Engineer: A methionine sits in a loop of our target, a winged helix-turn-helix domain-containing protein from Francisella, and the antibody Fv gathers around it. Here are the sequences, numbered sequentially along each chain.

Target: MKVSKECKNQKVFEHLNSGMTLTPAEAYREYGTMRLGAIVYDLKQKGYRIENTNPRGKYAVYKMVKFTK

Starting Fv: VH: EVQLVQSGAEVKKPGESLRISCKGSGYSSTGSVISWVRQMPGKGLEWMGRILLRTSRTNYSPSFQGHVTLSADKSISTAYLQWSSLKASDTAIYYCARSSSDVPGAFDSWGQGTLVTVSS VL: DIQMTQSPSSLSASVGDRVTITCRASQSILSMLNWYQQKPGKAPKLLIYAATKLQSGVPSRFSGRLSGTDFTLTISSLQPEDFATYYCQQDWSDPITFGQGTKVEIK

The predicted pose of the binder on its target:
């Protein structure tokens, strides 16, 4: 049973799905994961639209996008 | 049905601290996000930040980062906006507003507003 | 930060008129724009979300459209209770920002 990894990934998903923004540093600090980029990639493969709203910055700021079409 | 009830009007002096509250009812705390919005006298609306009630995670507007603190007590469905040291320029009406995970970022319920007056 | 520029700042119209309010975003925000109505002494009320979707309980005379970064709120037949200030708000990028408002006055 992969409870701890699924728990971290689920918490990141719930954070983004609620409309909160999330950076890699915040994901490490709040959820103990250094793999936010990989989690976002996996969520995108499942059909979620997640955008980096800080593409020119030092670090990503991820946001889940809804109702775009 | 969703209701947000804010604490009453406040009259304060510069340098004093203050915490105002926003108590919600009629919604699941899971996925609910409370934003705070300032409206200075005769002016428009300014977003201050948001807090996710379930986890107390916050995002702040840069204009308010370091000036206010958002917090929550999910056991009583209440969000708080707090200043450690008020300024005269903090005189305004402060609204809390809710969004849900279905339509994040759209404020579908608003509190009645809390007037904060800061004067010598 | 994303600047939301509303026009006009104010307008006067008669009951029954078609009223259009425009909001322009300083960059692409997709359809992540909301419209609110605020009457004096009252909290704002959500009218339109996701640029075009009517909030539950809002009269069908209100509608929203978009073209690129230009967004419009239309009231097809102005009613006496529509006297208010209207705000657009983007939720694409933090900080969330509002337009400066459009005051609608009934002649």
């Amino acid at each position: 049973m992969k409870v701890s990894k699924e728990c971290k990934n689920q918490k990141v998903f719930e954070h983004l799905n609620s409309g909160m923004t999330l950076t890699p540093a915040e994901a490490y600090r709040e959820y103990g994961t250094m793999r936010l980029g990989a989690i976002v990639y996996d969520l995108k493969q499942k059909g979620y639209r997640i955008e980096n709203t800080n593409p020119r910055g030092k670090y990503a700021v991820y946001k889940m996008v809804k109702f775009t079409k | 049905e969703v209701q947000l009830v804010q604490s009453g009007a406040e009259v304060k002096k510069p340098g004093e601290s203050l915490r105002i509250s926003c108590k919600g009812s009629g919604y699941s705390s899971t996925g609910s996000v409370i934003s705070w919005v300032r409206q200075m006298p005769g002016k428009g609306l300014e977003w201050m930040g948001r807090i996710l009630l379930r986890t107390s995670r916050t995002n702040y507007s840069p204009s308010f980062q370091g000036h206010v603190t958002l917090s929550a007590d999910k056991s009583i469905s209440t969000a708080y906006l707090q200043w450690s040291s008020l300024k005269a320029s903090d005189t305004a009406i402060y609204y809390c507003a809710r969004s849900s995970s279905d339509v994040p970022g759209a404020f579908d319920s608003w509190g009645q507003g809390t007037l904060v007056t800061v004067s010598s | 930060d994303i600047q939301m520029t509303q026009s006009p700042s104010s307008l006067s119209a008669s009951v029954g008129d078609r009223v259009t309010i425009t909001c322009r975003a300083s960059q692409s925000i997709l359809s992540m724009l909301n419209w609110y109505q605020q009457k004096p002494g009252k909290a704002p009320k959500l009218l339109i979300y996701a640029a075009t979707k009517l909030q539950s309980g809002v009269p069908s005379r209100f509608s929203g459209r978009l073209s690129g970064t230009d967004f419009t709120l239309t009231i097809s037949s102005l009613q006496p209770e529509d006297f208010a200030t209207y705000y657009c708000q983007q939720d694409w990028s933090d900080p969330i920002t509002f337009g400066q408002g459009t005051k609608v006055e009934i002649k």

Analyst: That is the target's M20, met by heavy V33, R50, L52 and N59. Residues without a heavy or light label are the target's. All structures and verdicts here are computed, with no affinity measured. The starting Fv is our first reference.

Engineer: Is the light L30F/A50K candidate a weaker or stronger partner?

Analyst: Weaker, the prediction says. Light L30 grazes R49, and light A50 rests against F67. A long, charged lysine may suit that aromatic neighbor poorly, but the candidate has no reliable pose to show which edit matters.

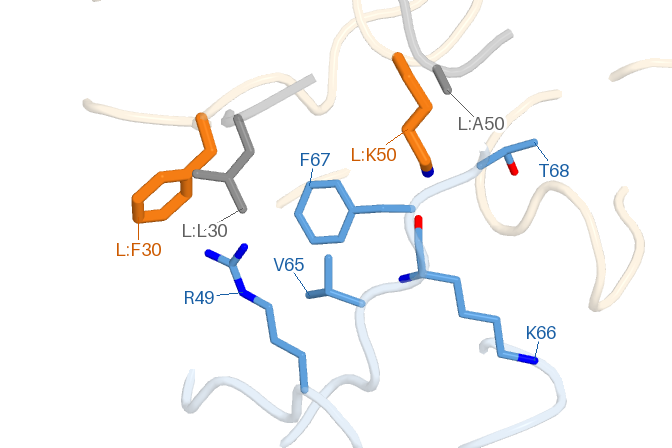
Light L30F/A50K near target R49 and F67, with old side chains gray, new ones orange and target residues blue. Here and below, any dashes link polar atoms that lie close in one sampled model; the text follows the consensus of the predictions, so the two can differ.

Engineer: Is binding preserved with heavy G31L/R57K/T58S?

Analyst: No, it is predicted to fall. Heavy R57 lies against H15 and forms a salt bridge with E30, while the other two touch little. Lysine keeps the charge without arginine's flat end, though the pose is too uncertain to blame that.

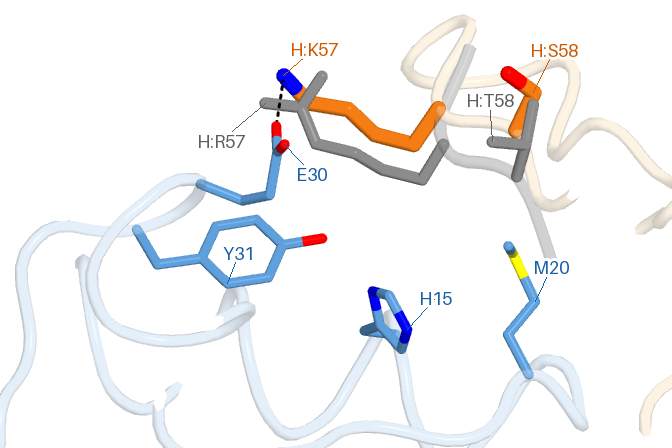
Heavy R57K/T58S with target H15, M20 and E30.

Engineer: Where does heavy L52D with light S31M stand?

Analyst: Behind the reference, as modelled, and without a dependable pose. Heavy L52 covers S18 and M20, and light S31 skims F67. Burying aspartate against methionine could be costly, but the edits are not separated here.

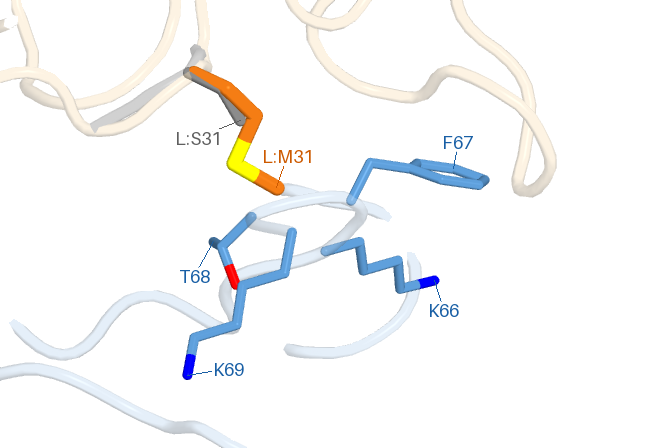
Light S31M, overlaid on the earlier pose, near target F67 and T68.

Engineer: Does heavy G31E/R50F make a weaker or stronger partner?

Analyst: Weaker, by prediction. Heavy G31 has no steady contact, and heavy R50 leans on M20. Phenylalanine often pairs well with methionine, but no convincing pose emerges, so the loss is unexplained.

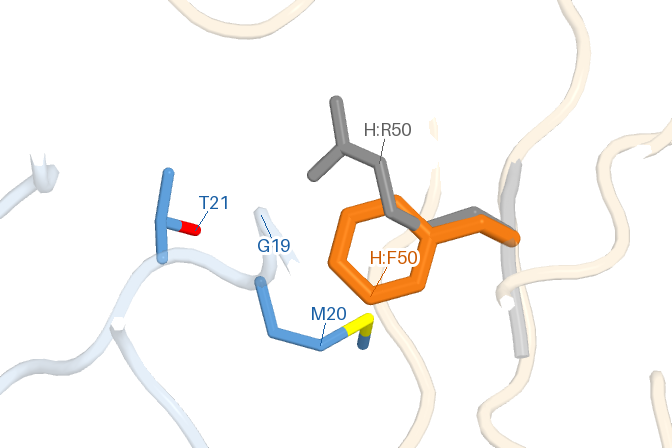
Heavy R50F, overlaid on the earlier pose, beside target G19, M20 and T21.

Engineer: Does binding hold with heavy G31Y/S100T and light S93T?

Analyst: No, the computed binding drops. Of the original three, only light S93 reaches the target, brushing T53. The new pose is uncertain, and the contacts offer no explanation.

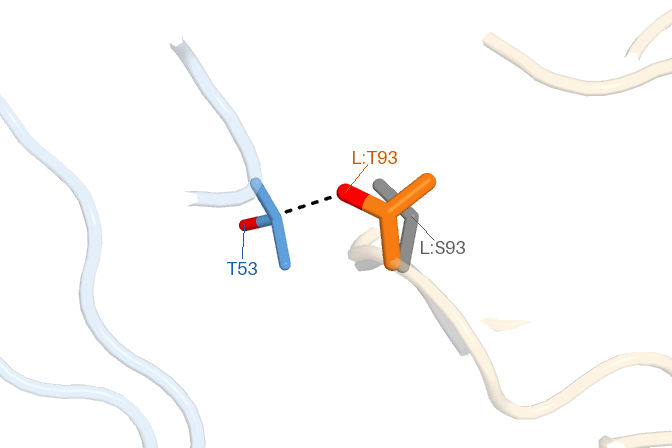
Light S93T beside target T53.

Engineer: Where does heavy P104Y rank?

Analyst: Behind the reference in the prediction, with no trustworthy pose. Heavy P104 nestles against G19 and K66. Proline is compact and restrains the backbone, so tyrosine probably crowds the site or loosens CDR-H3.

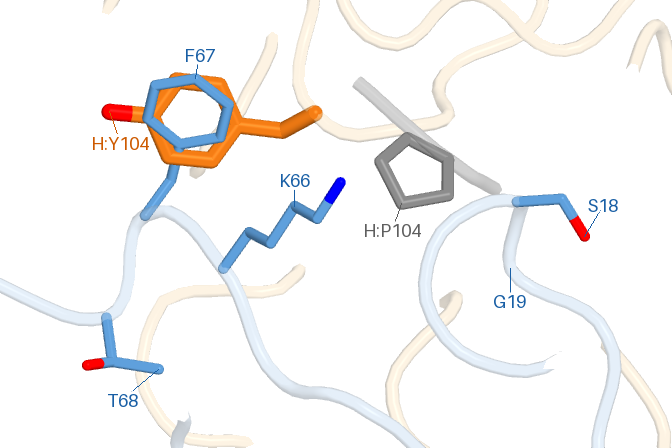
Heavy P104Y, overlaid on the earlier pose, near target G19 and K66.

Engineer: Is heavy R57H weaker or stronger?

Analyst: Stronger, the model suggests. The salt bridge to E30 goes, but histidine still lies against H15 and E30 and adds M20 and E26. A compact polar ring seems to fit this hollow well enough to repay the lost charge pair. This becomes the reference.

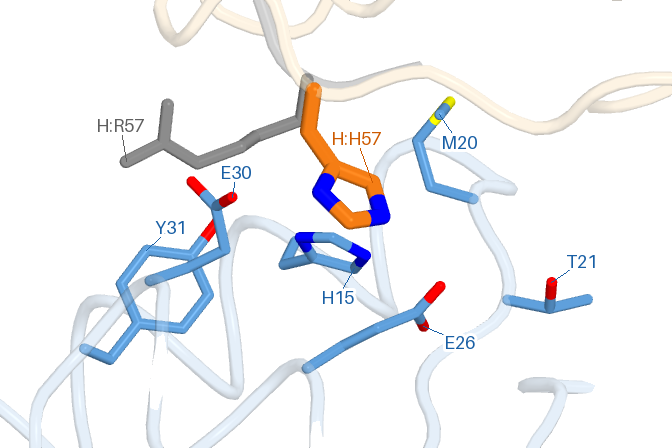
Heavy R57H among target H15, M20, E26 and E30.

Engineer: Is binding preserved with heavy I51V and light D94Y?

Analyst: No, it is predicted to fall sharply, leaving no credible pose. Heavy I51 just reaches M20, and light D94 just reaches T21, its hydrogen-bond partner in the starting design. Tyrosine may be too large there, although heavy I51V could contribute.

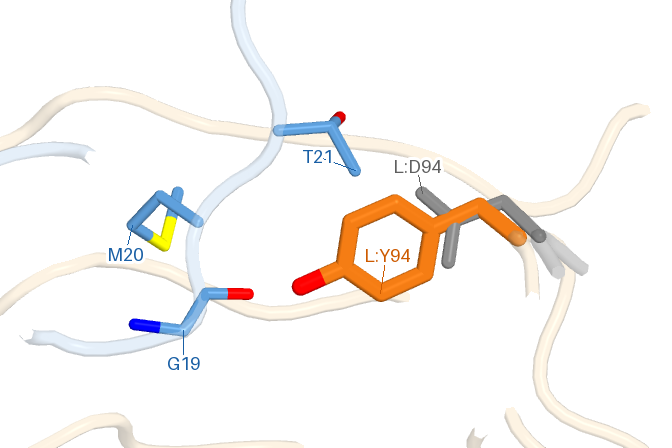
Light D94Y, overlaid on the earlier pose, near target M20 and T21.

Engineer: How does heavy G31K with light K53R compare?

Analyst: It trails the reference, as computed. Heavy position 31 grazes S18 before and after. Light K53 has no steady contact in this reference, and arginine only brushes F67 and K69. Extra positive charge near a lysine-rich face may be unwelcome, but these faint contacts settle little.

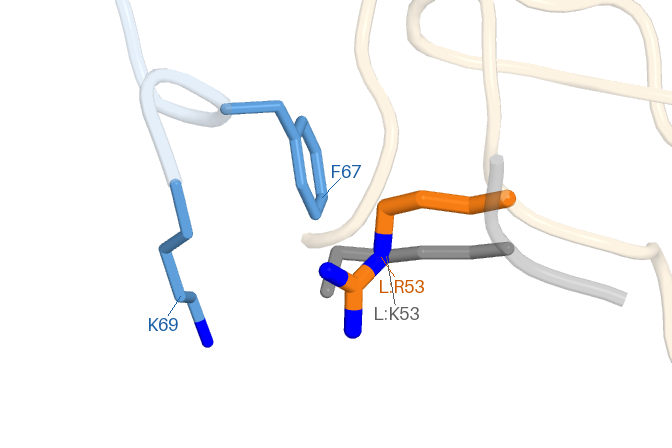
Light K53R near target F67 and K69.

Engineer: Is heavy I51Y/T58S/P104E a weaker or stronger partner?

Analyst: Much weaker, by prediction, with no reliable pose. Heavy I51 and T58 only skim M20, while heavy P104 sits against G19 and K66. Glutamate might seem a match for K66, yet both replacements of this proline fare poorly, consistent with its shape mattering. The other edits may share the blame.

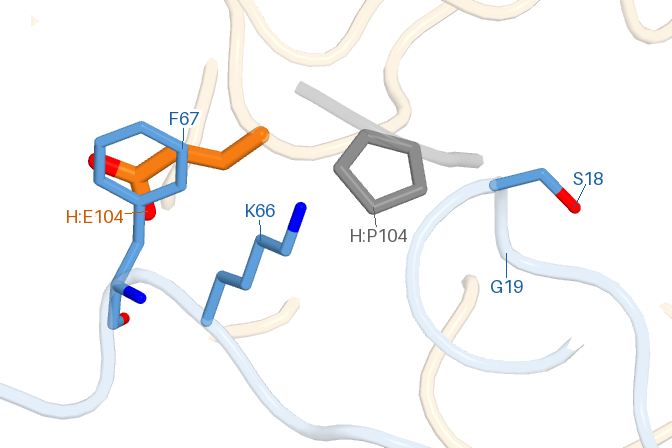
Heavy P104E, overlaid on the earlier pose, near target G19 and K66.

Engineer: Does binding survive light S31M alone?

Analyst: It is reduced in the model. Methionine turns a glancing touch on F67 into real packing, but light W92 loses its contact with V65. In this setting, the local gain may come at the expense of the fit nearby.

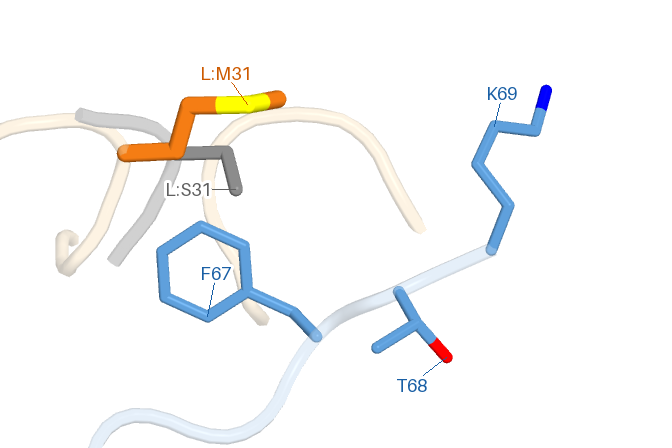
Light S31M with target F67, T68 and K69.

Engineer: Where does heavy L52Y/T55V with light S31T stand?

Analyst: Far behind the reference, as predicted, and without a dependable pose. Heavy L52 covers S18 and M20, heavy T55 grazes the target's Y31, and light S31 grazes F67. Tyrosine could overfill the leucine's space, though neither replacement of that leucine appears alone.

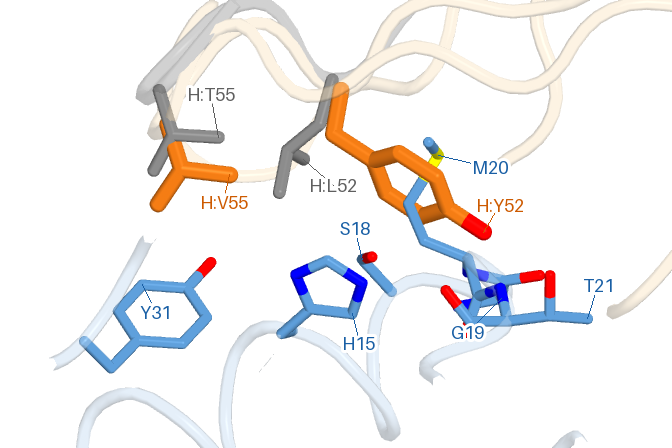
Heavy L52Y/T55V, overlaid on the earlier pose, near target S18, M20 and Y31.

Engineer: Is heavy S101I with light P95S weaker or stronger?

Analyst: Stronger, it appears from the prediction. Heavy I101 keeps the backbone hydrogen bond to K66 and adds packing on N17. Light position 95 has no steady contact either way, though replacing proline could relax its loop, so credit stays unassigned.

Elsewhere, heavy L52 settles against H15, heavy T55 against the target's Y31, and light D94 against T21. Heavy N59 gives up its hydrogen bonds to T21, and heavy P104 leaves G19. Both edits carry forward into the new reference.

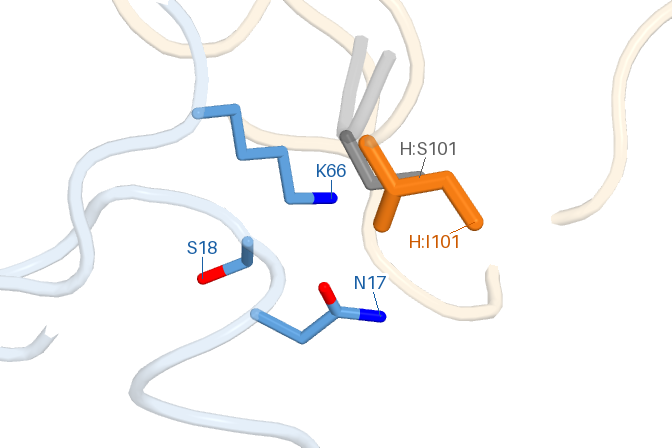
Heavy S101I with target N17, S18 and K66.

Engineer: Is binding preserved with heavy T30H?

Analyst: Yes, essentially preserved in the prediction. Threonine has no steady contact and histidine merely brushes E14, probably too lightly to matter. The reference stays.

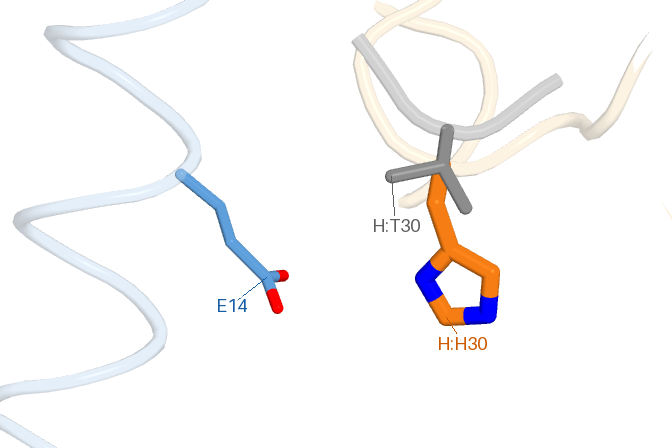
Heavy T30H beside target E14.

Engineer: Where does heavy H57Y with light A50P/W92F fall?

Analyst: Behind the reference, as modelled. Heavy Y57 still lies against H15, M20 and E30, but its hydrogen bond goes to E26 instead of E30. Light P50 loses alanine's contact with F67. Light W92 rests on T53 and K63, whereas the smaller phenylalanine only skims K63. Light M32 gains packing on K63, but the thinner light-chain coverage overall is a plausible cause.

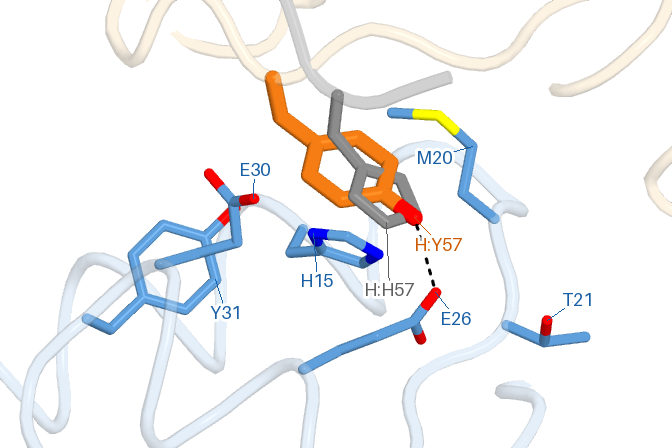
Heavy H57Y among target H15, M20, E26 and E30.

Engineer: Is heavy I51R with light S31M/M32N a weaker or stronger partner?

Analyst: Much stronger, the prediction says, and it becomes the reference. Light M31 spreads across F67, T68 and K69, where serine only grazed F67. Light N32 brushes K63, where methionine brushed both K63 and V65. Heavy position 51 has no steady contact before or after.

Elsewhere, heavy T30 now rests on E14, the heavy G31 backbone hydrogen-bonds to E14, and the light W92 backbone bonds to K63. Heavy V33 leaves M20. Since light S31M alone ranks lower on an earlier reference, its value seems to depend on context. Perhaps the smaller light N32 makes room, but no edit can claim the gain alone.

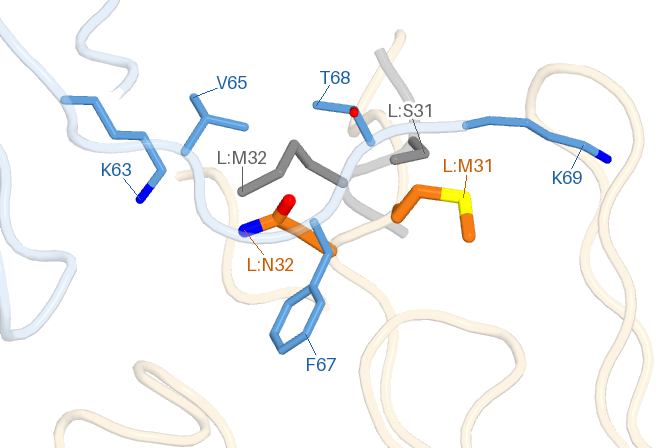
Light S31M/M32N with target K63, V65, F67, T68 and K69.

Engineer: Which design is best overall?

Analyst: This one, carrying heavy I51R/R57H/S101I and light S31M/M32N/P95S. It is predicted to bind far better than the start, with a confidently modelled interface.

Final Fv: VH: EVQLVQSGAEVKKPGESLRISCKGSGYSSTGSVISWVRQMPGKGLEWMGRRLLRTSHTNYSPSFQGHVTLSADKSISTAYLQWSSLKASDTAIYYCARSSIDVPGAFDSWGQGTLVTVSS VL: DIQMTQSPSSLSASVGDRVTITCRASQSILMNLNWYQQKPGKAPKLLIYAATKLQSGVPSRFSGRLSGTDFTLTISSLQPEDFATYYCQQDWSDSITFGQGTKVEIK

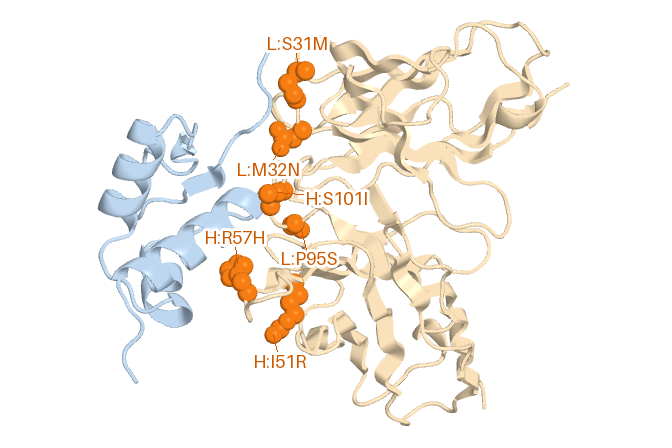
The final complex, with the target pale blue, the binder pale orange and side chains that differ from the start as orange spheres.

Engineer: What does this target want from a binder?

Analyst: The predictions favor a compact polar ring at heavy 57, against H15, M20 and E30, and a small, rigid proline at heavy 104, against S18 and K66. Those preferences have single edits behind them. The best design also has heavy R54 paired with E14, heavy R50 on M20, and aliphatic heavy L52 and I101 on H15 and N17.

On the light chain, the favored arrangement surrounds F67 with light M31, Y49, A50 and K53, with the methionine accompanied by light N32 and heavy R51. The broad ring of light W92 covers T53, K63 and V65, and the short, polar light D94 hydrogen-bonds to T21. Backbone hydrogen bonds reach E14, K63 and K66.

The predictions argue against replacing heavy P104 or adding light S31M in isolation. More tentatively, since these edits come in groups, they discourage aspartate or tyrosine at heavy 52, tyrosine at light 94, a smaller ring at light 92, and lysine or proline at light 50.